Interviewer: What surface does the binder cover, and what is the target?

Designer: It covers a mostly helical patch on a Roadblock/LAMTOR2 domain-containing protein from the Asgard group. Nonpolar side chains and small serines occupy the middle of the patch, with charged residues and loops around them.

Interviewer: The target sequence is: MSEKLVNTATEFRDEIPELEGLLIGKLDGTKLWGDTLKDLNHEFILSSASVAVRATMKISEAIDKKSINQLDVEISGGYVTIIVLKKGLVLGFYGEDARAQLGIIKKNLGTFAQKIEKLI

The starting design, a minibinder of 65 residues, is: MTERQKREIEAAVDRLLRENRGVPSEVFFARARQGVEEFAEENGLDYDDVHIRYIGVLLDRLAQQ

Predicted structure:
Amino acid sequence: MSEKLVNTATEFRDEIPELEGLLIGKLDGTKLWGDTLKDLNHEFILSSASVAVRATMKISEAIDKKSINQLDVEISGGYVTIIVLKKGLVLGFYGEDARAQLGIIKKNLGTFAQKIEKLI
Amino acid sequence: MTERQKREIEAAVDRLLRENRGVPSEVFFARARQGVEEFAEENGLDYDDVHIRYIGVLLDRLAQQ
Repeated sequence: MSEKLVNTATEFRDEIPELEGLLIGKLDGTKLWGDTLKDLNHEFILSSASVAVRATMKISEAIDKKSINQLDVEISGGYVTIIVLKKGLVLGFYGEDARAQLGIIKKNLGTFAQKIEKLI
Repeated sequence: MTERQKREIEAAVDRLLRENRGVPSEVFFARARQGVEEFAEENGLDYDDVHIRYIGVLLDRLAQQ
């Protein structure tokens, strides 16, 4: 795993304390880097994200659109953002307390994901 | 994808689970992904279709444990 990838991810994680977790993976669900406040199964989460992304791509195809760029999911107790890159995905999740900051968090995740794209 | 191929995926997932108990998650999921690639190639199927069904079945099984 690239030292640049780890440093970039760690710095970003420290900048957004509202995140309960941040995961980076390949499109097939392989873990590249992850940090979650709780002791969670990162491989399970990334594999689930990979399935969700691929299934959503089928929806995009069915409505005659191109690829997908992002999934934003509201769940009980929080939110999940999955940013789809050419070679991977970036997943962030955060709680109800971050609702007022959703726009800023999504913007920062997008900027972060563009940096990650160059490193994977 | 035929109904036979769907049943074969179920069997492959069940075998993977039996043969890889106690294996670290990183290794376990890497083996699962290899299974997807092999099944798709052997059956001439679209990789994304196989991935969705194979990994989906696997995740469902793991959630029930």

How do they meet?

Designer: The binder's third helix lays I52, I55, L59 and L62 along the target from F44 to K58, while its D48 and D49 form salt bridges with target R54 and K58. Its H51 reaches target D28, S50 and R54, and its second helix contributes S25, F29 and R33. All the structures and outcomes we discuss are computed predictions, plausible but unconfirmed by measurement.

Interviewer: The first trial changes the binder by Y47Q. What happens?

Designer: Computed binding goes down. Y47, on the third helix, only grazes target D28 and R54, yet with glutamine there the binder has no reliable placement. Such light contacts hardly explain the loss, though the ring may help support the binder's own structure. The starting design remains the incumbent, the best so far and the basis for the next change.

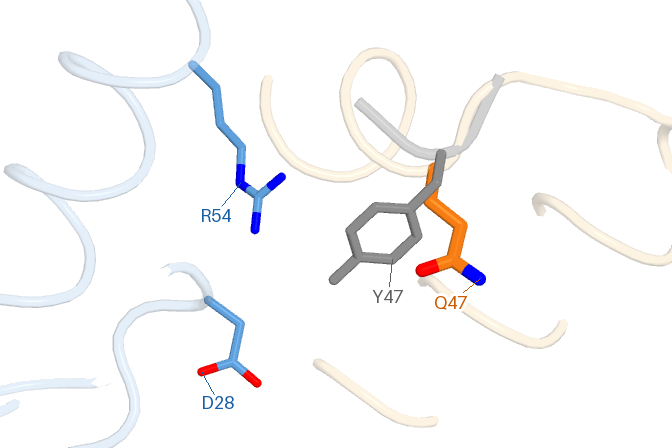
Binder change Y47Q is laid onto the earlier pose beside target D28 and R54, with the old side chain gray, the new one orange and target residues blue. Each close-up shows one of several predicted models, with close polar atoms joined by dashes; the text counts only contacts that most of the models share.

Interviewer: What about E3R, on the first helix?

Designer: It is a predicted gain, and R3 is carried forward. Neither side chain holds a contact with the target, and binder S25 stops resting against target E43, so the contacts do not explain the improvement. Reversing the charge might alter the binder's overall electrostatics.

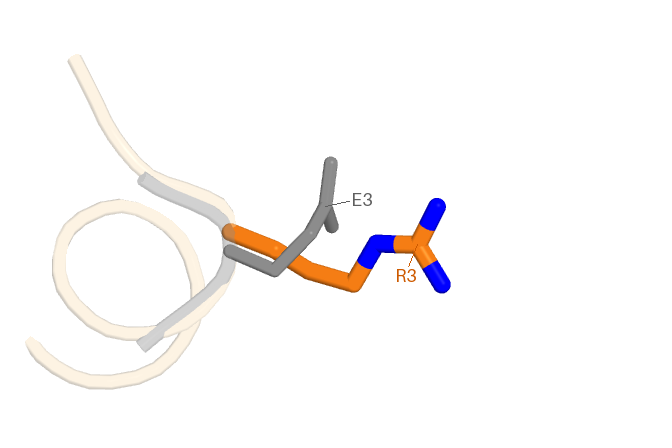
Binder change E3R is shown with no target residue close enough to draw.

Interviewer: How does I52V/L62I fare?

Designer: That variant is a poorer predicted binder, and both changes are dropped. Binder I52 lies against target R54 and A55, whereas the shorter valine keeps only R54. Position 62 meets target F44 either way. Elsewhere, binder S25 regains target E43, and binder H51 shifts its packing from target D28 to S50. Less complete filling at 52 is a plausible cause, but the two changes are not separated.

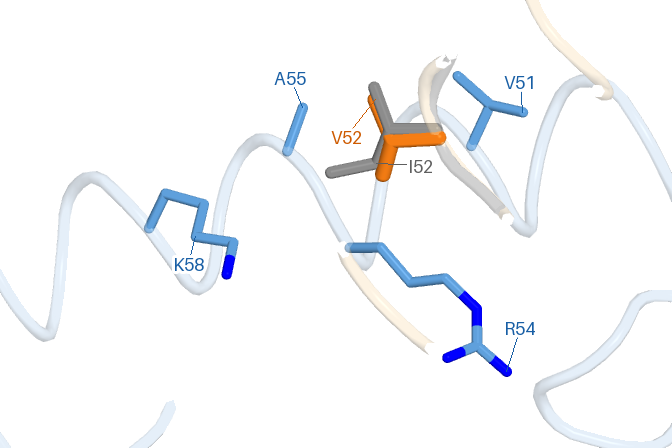
Binder change I52V appears with target V51, R54, A55 and K58.

Interviewer: And H51Y, on the third helix?

Designer: Computed binding goes up, and Y51 joins the incumbent. Histidine sits against target D28 and R54 and hydrogen-bonds to S50. Tyrosine preserves all of that, adds packing against target S50 and V51, and makes a hydrogen bond to the backbone of D28. Its larger ring, tipped with a hydroxyl, seems to suit a spot that offers both nonpolar surface and polar partners.

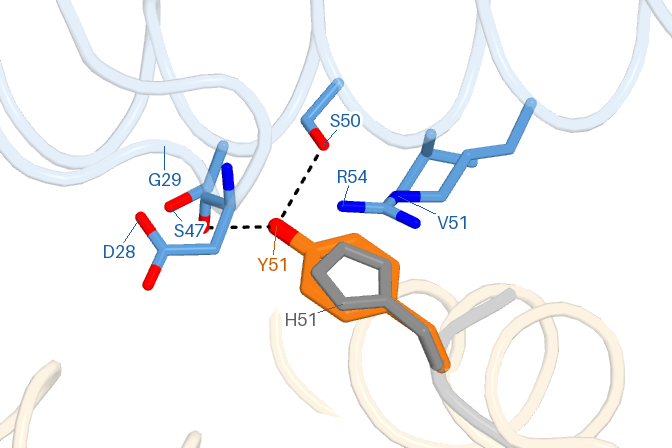
Binder change H51Y is shown among target residues including D28, S50, V51 and R54.

Interviewer: What comes of F29Q/A63W?

Designer: A large predicted loss, so neither is kept. Binder F29 rests on target E43, F44 and S47, while binder A63 just brushes F44. The variant has no dependable bound arrangement. Glutamine may give up useful aromatic packing, or the bulky tryptophan may crowd the interface, and this trial cannot say which.

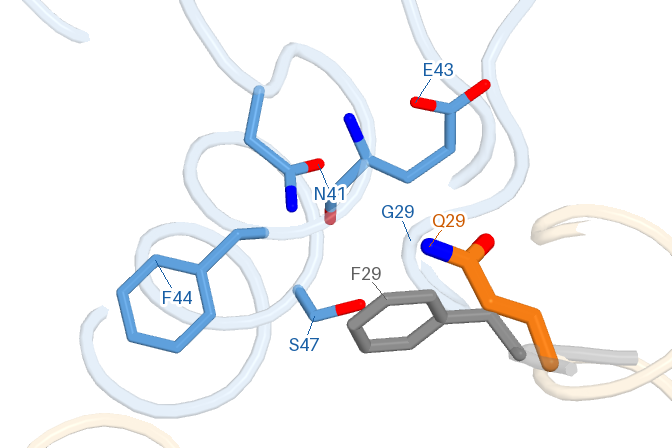
Binder change F29Q is shown near target residues including E43, F44 and S47.

Interviewer: What does I52W do?

Designer: It is computed to be unfavorable, and isoleucine stays. In place of isoleucine's packing against target R54 and A55, tryptophan meets L27, V53, R54 and M57, with a backbone hydrogen bond to R54. The binder also sits differently. The ring is probably too big for the original arrangement, and reaching new residues need not make up for disturbing that fit.

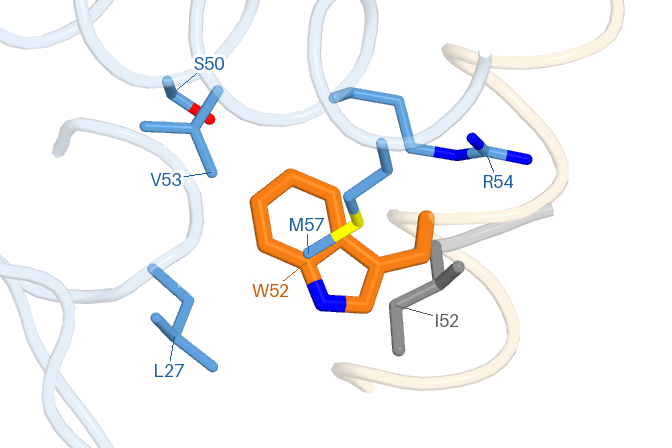
Binder change I52W is shown with the old binder laid onto the new pose, beside target L27, S50, V53, R54 and M57.

Interviewer: Next is F39Y/L45A. What is the result?

Designer: This makes a better predicted binder, and both changes are carried forward. Binder position 39 is in the second helix and 45 is in the following loop. Neither engages the target steadily, before or after, so the contacts offer no explanation. An effect on the binder's own fold is possible, and neither change can be credited alone.

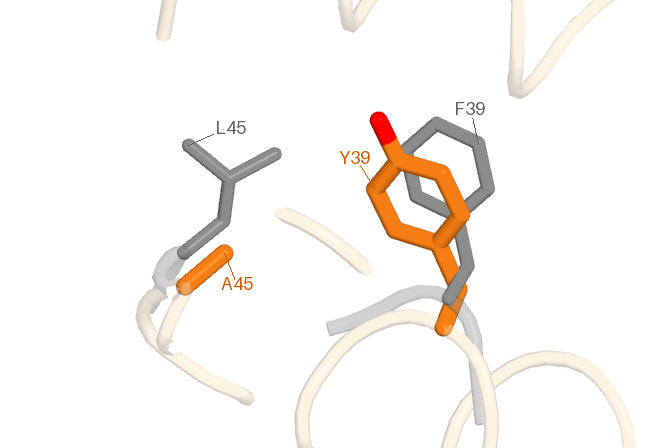
Binder changes F39Y/L45A are shown with no target residue near enough to draw.

Interviewer: How about Y51N?

Designer: Computed binding goes down sharply, and tyrosine is retained. Y51 spans target D28, S50, V51 and R54, with hydrogen bonds to S50 and the D28 backbone. With asparagine, the binder's position becomes uncertain. Asparagine can form hydrogen bonds too, but it lacks the ring and reach of either tyrosine or histidine, which suggests that polarity alone is not enough here.

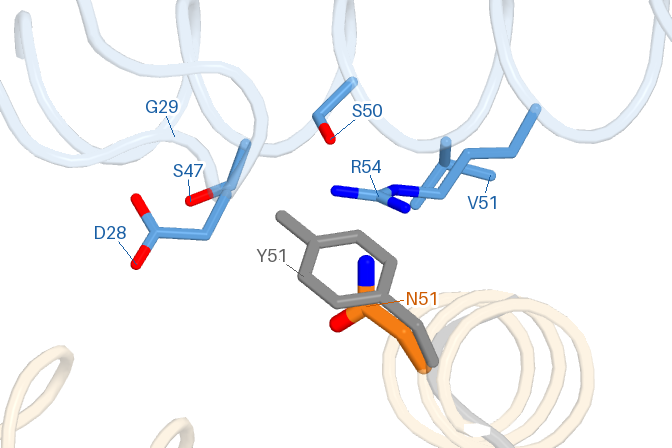
Binder change Y51N is laid onto the earlier pose among target residues including D28, S50, V51 and R54.

Interviewer: And R15Q?

Designer: Predicted binding is essentially unchanged, so the incumbent keeps R15. This first-helix position has no lasting contact with the target as arginine or glutamine, and its charge appears to matter little.

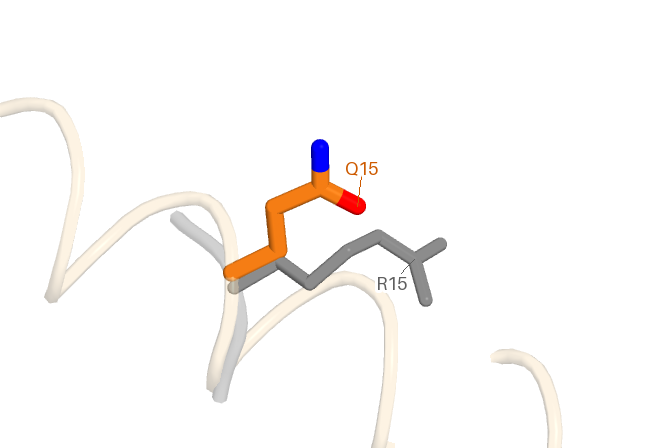
Binder change R15Q is shown with no target residue within drawing range.

Interviewer: What happens with D48A?

Designer: It is computed to be strongly unfavorable and is discarded. Binder D48, early in the third helix, forms a salt bridge with target R54. Alanine has neither the charge nor the reach, and makes no persistent contact. That points to the charge pair as an important anchor.

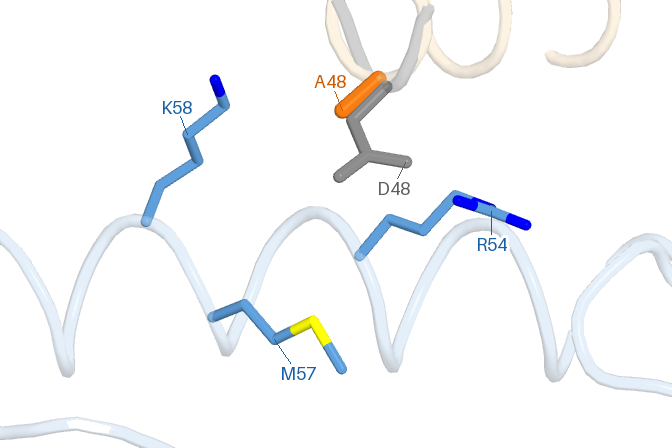
Binder change D48A appears beside target R54, M57 and K58.

Interviewer: Where does F29G/L62R come out?

Designer: It is a far poorer predicted binder, and the incumbent stands. Binder F29 and L62 both lean on target F44, with F29 also covering E43 and S47. After the changes, no convincing complex emerges. Glycine removes the ring and can loosen a helix, while arginine puts a charge beside a nonpolar surface. Either or both could be responsible.

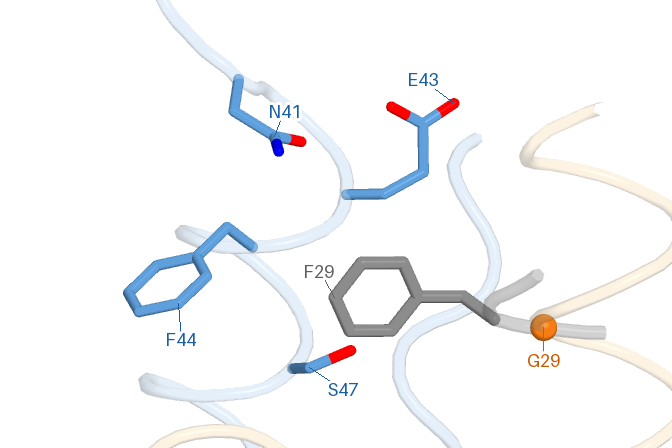
Binder change F29G is shown with target N41, E43, F44 and S47.

Interviewer: What about S25A/F29V, both on the second helix?

Designer: The predicted loss is large, and neither change survives. In the incumbent, S25 hydrogen-bonds to target N41 and F29 covers target E43, F44 and S47. The variant cannot be placed with confidence. Alanine lacks the hydroxyl, and valine is shorter than phenylalanine and less comfortable in a helix. Every trial replacing F29 fares badly, which suggests the ring matters, but each includes a second change.

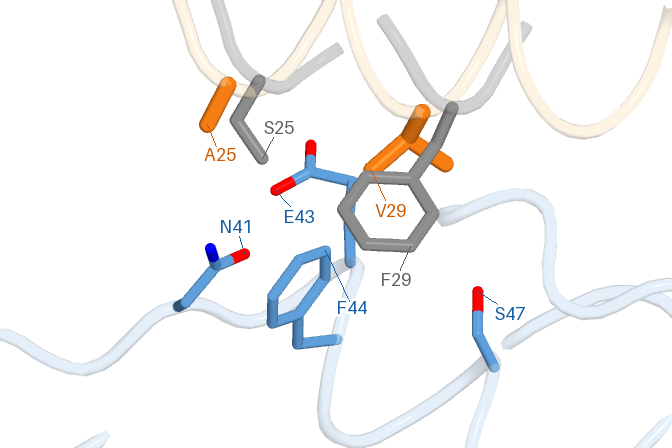
Binder changes S25A/F29V appear with target N41, E43, F44 and S47.

Interviewer: How does D48S compare with the incumbent?

Designer: Computed binding goes down, so aspartate stays. Serine still reaches target R54, but with a hydrogen bond in place of the salt bridge. The loss is smaller than with alanine, consistent with a neutral polar group recovering part of what a negative charge offers to arginine.

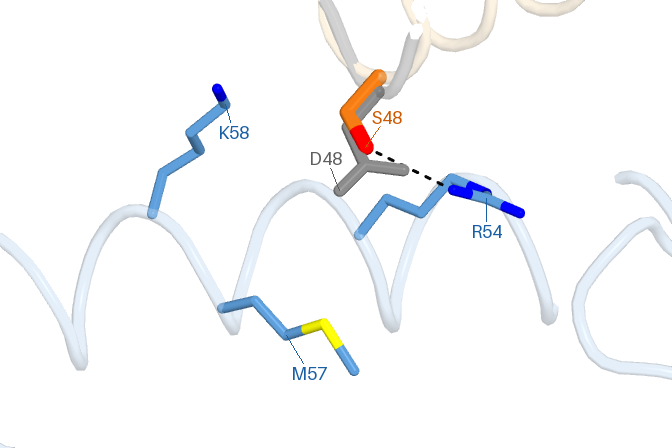
Binder change D48S is shown next to target R54, M57 and K58.

Interviewer: What is the effect of F28L?

Designer: It is computed to be favorable, and L28 enters the incumbent. Although it neighbors F29 on the binder's second helix, neither phenylalanine nor leucine here touches the target consistently. Leucine might let the binder's helices settle together better, but the contacts leave the gain unexplained.

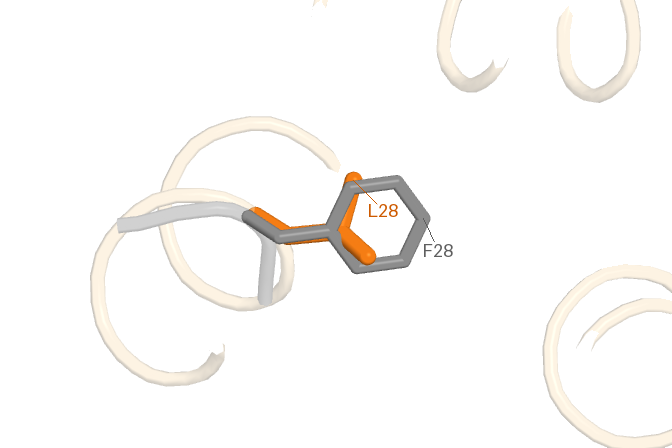
Binder change F28L is shown with no target residue close enough to include.

Interviewer: And E37A, further along that helix?

Designer: Computed binding stays about level, and the incumbent keeps E37. Neither glutamate nor alanine has a stable partner on the target, so there is apparently little at the interface to gain or lose.

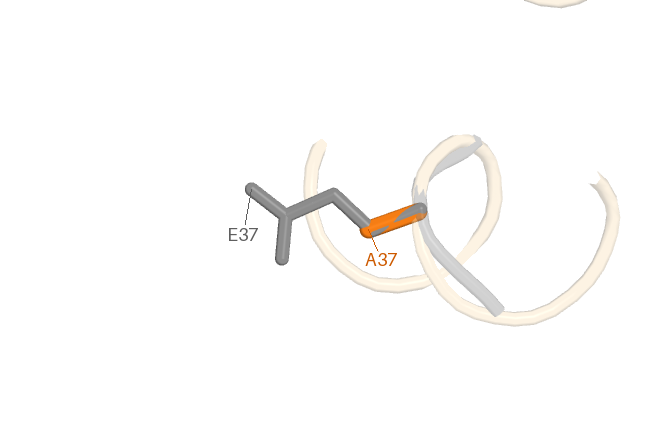
Binder change E37A appears with no target residue near enough to show.

Interviewer: What does R33K bring?

Designer: A predicted loss, so arginine remains. Binder R33 lies against target D28 and T30, hydrogen-bonds to T30, and forms salt bridges with D28 and E43. Lysine keeps the D28 packing and the T30 hydrogen bond but loses the salt bridges. Binder E26 also comes close to target E43, pairing like charges. Arginine's broad, forked end probably spans the acidic groups in a way that lysine's amine cannot, despite the same charge.

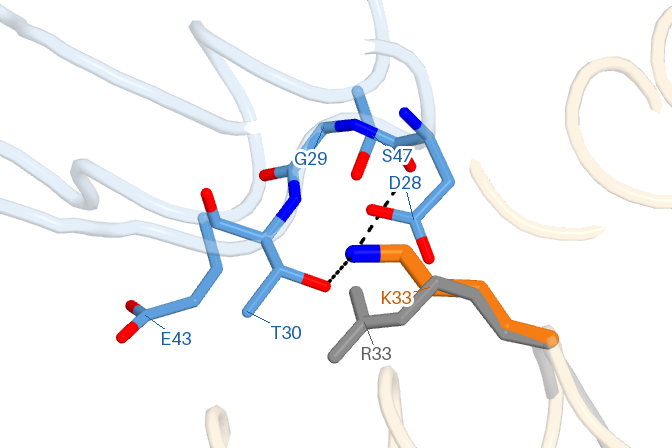
Binder change R33K is shown with target D28, G29, T30, E43 and S47.

Interviewer: How does I52A turn out?

Designer: Computed binding goes down steeply, and the change is dropped. Alanine gives up isoleucine's packing against target R54 and A55 and only skims V51, probably leaving a gap. Together with the valine and tryptophan variants, this suggests a site that needs filling but has limited room.

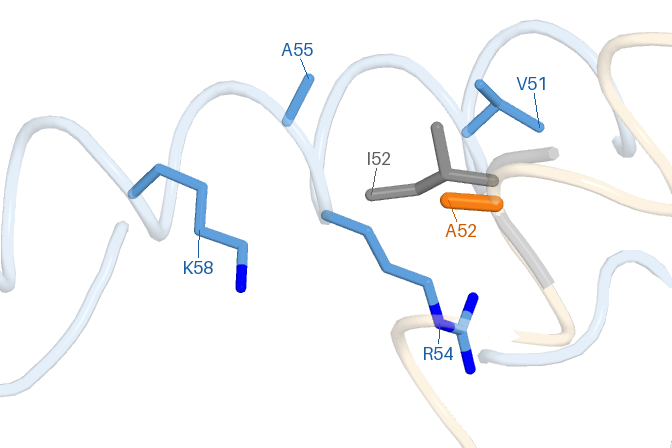
Binder change I52A appears with target V51, R54, A55 and K58.

Interviewer: And E26D/L59K?

Designer: That is a much poorer predicted binder, and the incumbent holds. Binder E26 has only a glancing contact with target E43, whereas binder L59 nestles against target F44, S47 and S48. The variant has no well-defined position on the target. Burying lysine's charge where leucine sits seems the likelier cause, although E26D cannot be excluded.

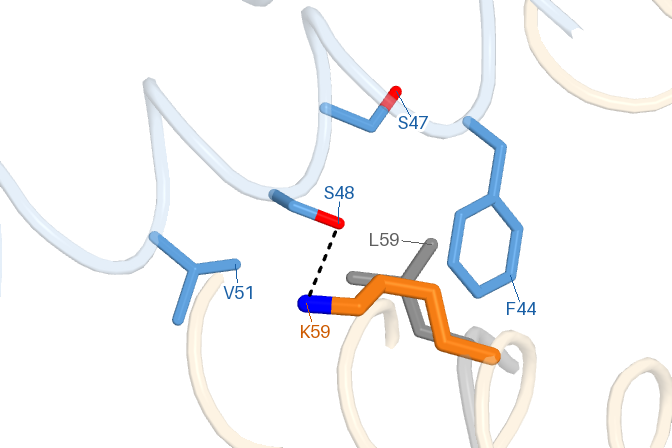
Binder change L59K is shown against target F44, S47, S48 and V51.

Interviewer: Which design is best overall?

Designer: The one carrying E3R/F28L/F39Y/L45A/H51Y. It is a far better predicted binder than the start, with a confidently modelled interface. Its sequence is: MTRRQKREIEAAVDRLLRENRGVPSEVLFARARQGVEEYAEENGADYDDVYIRYIGVLLDRLAQQ

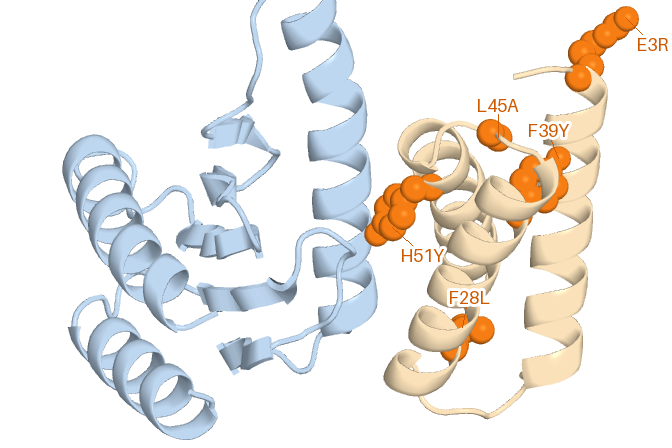
The whole final complex shows the target in pale blue and the binder in pale orange, with side chains that differ from the start as orange spheres.

Interviewer: So what does this target want from a binder?

Designer: The predictions favor a closely fitted nonpolar center with matched charges around it. On the binder, that means a tyrosine at 51 for both packing and hydrogen bonds, and a medium-sized nonpolar residue such as isoleucine at 52. Binder F29, L59 and L62 gather around target F44, though the evidence for them comes from paired changes. An acidic residue at 48 is favored opposite target R54, and arginine at 33 between target D28 and E43. Binder S25, D49 and I55 meet target N41, K58 and V51 respectively, but none is tested alone.

The predictions disfavor shrinking 51, making 52 much smaller or larger, neutralizing 48 and using lysine at 33. Less certainly, they disfavor removing the ring at 29 or putting charges beside target F44. They also reward some changes away from the interface, for reasons the contacts do not reveal.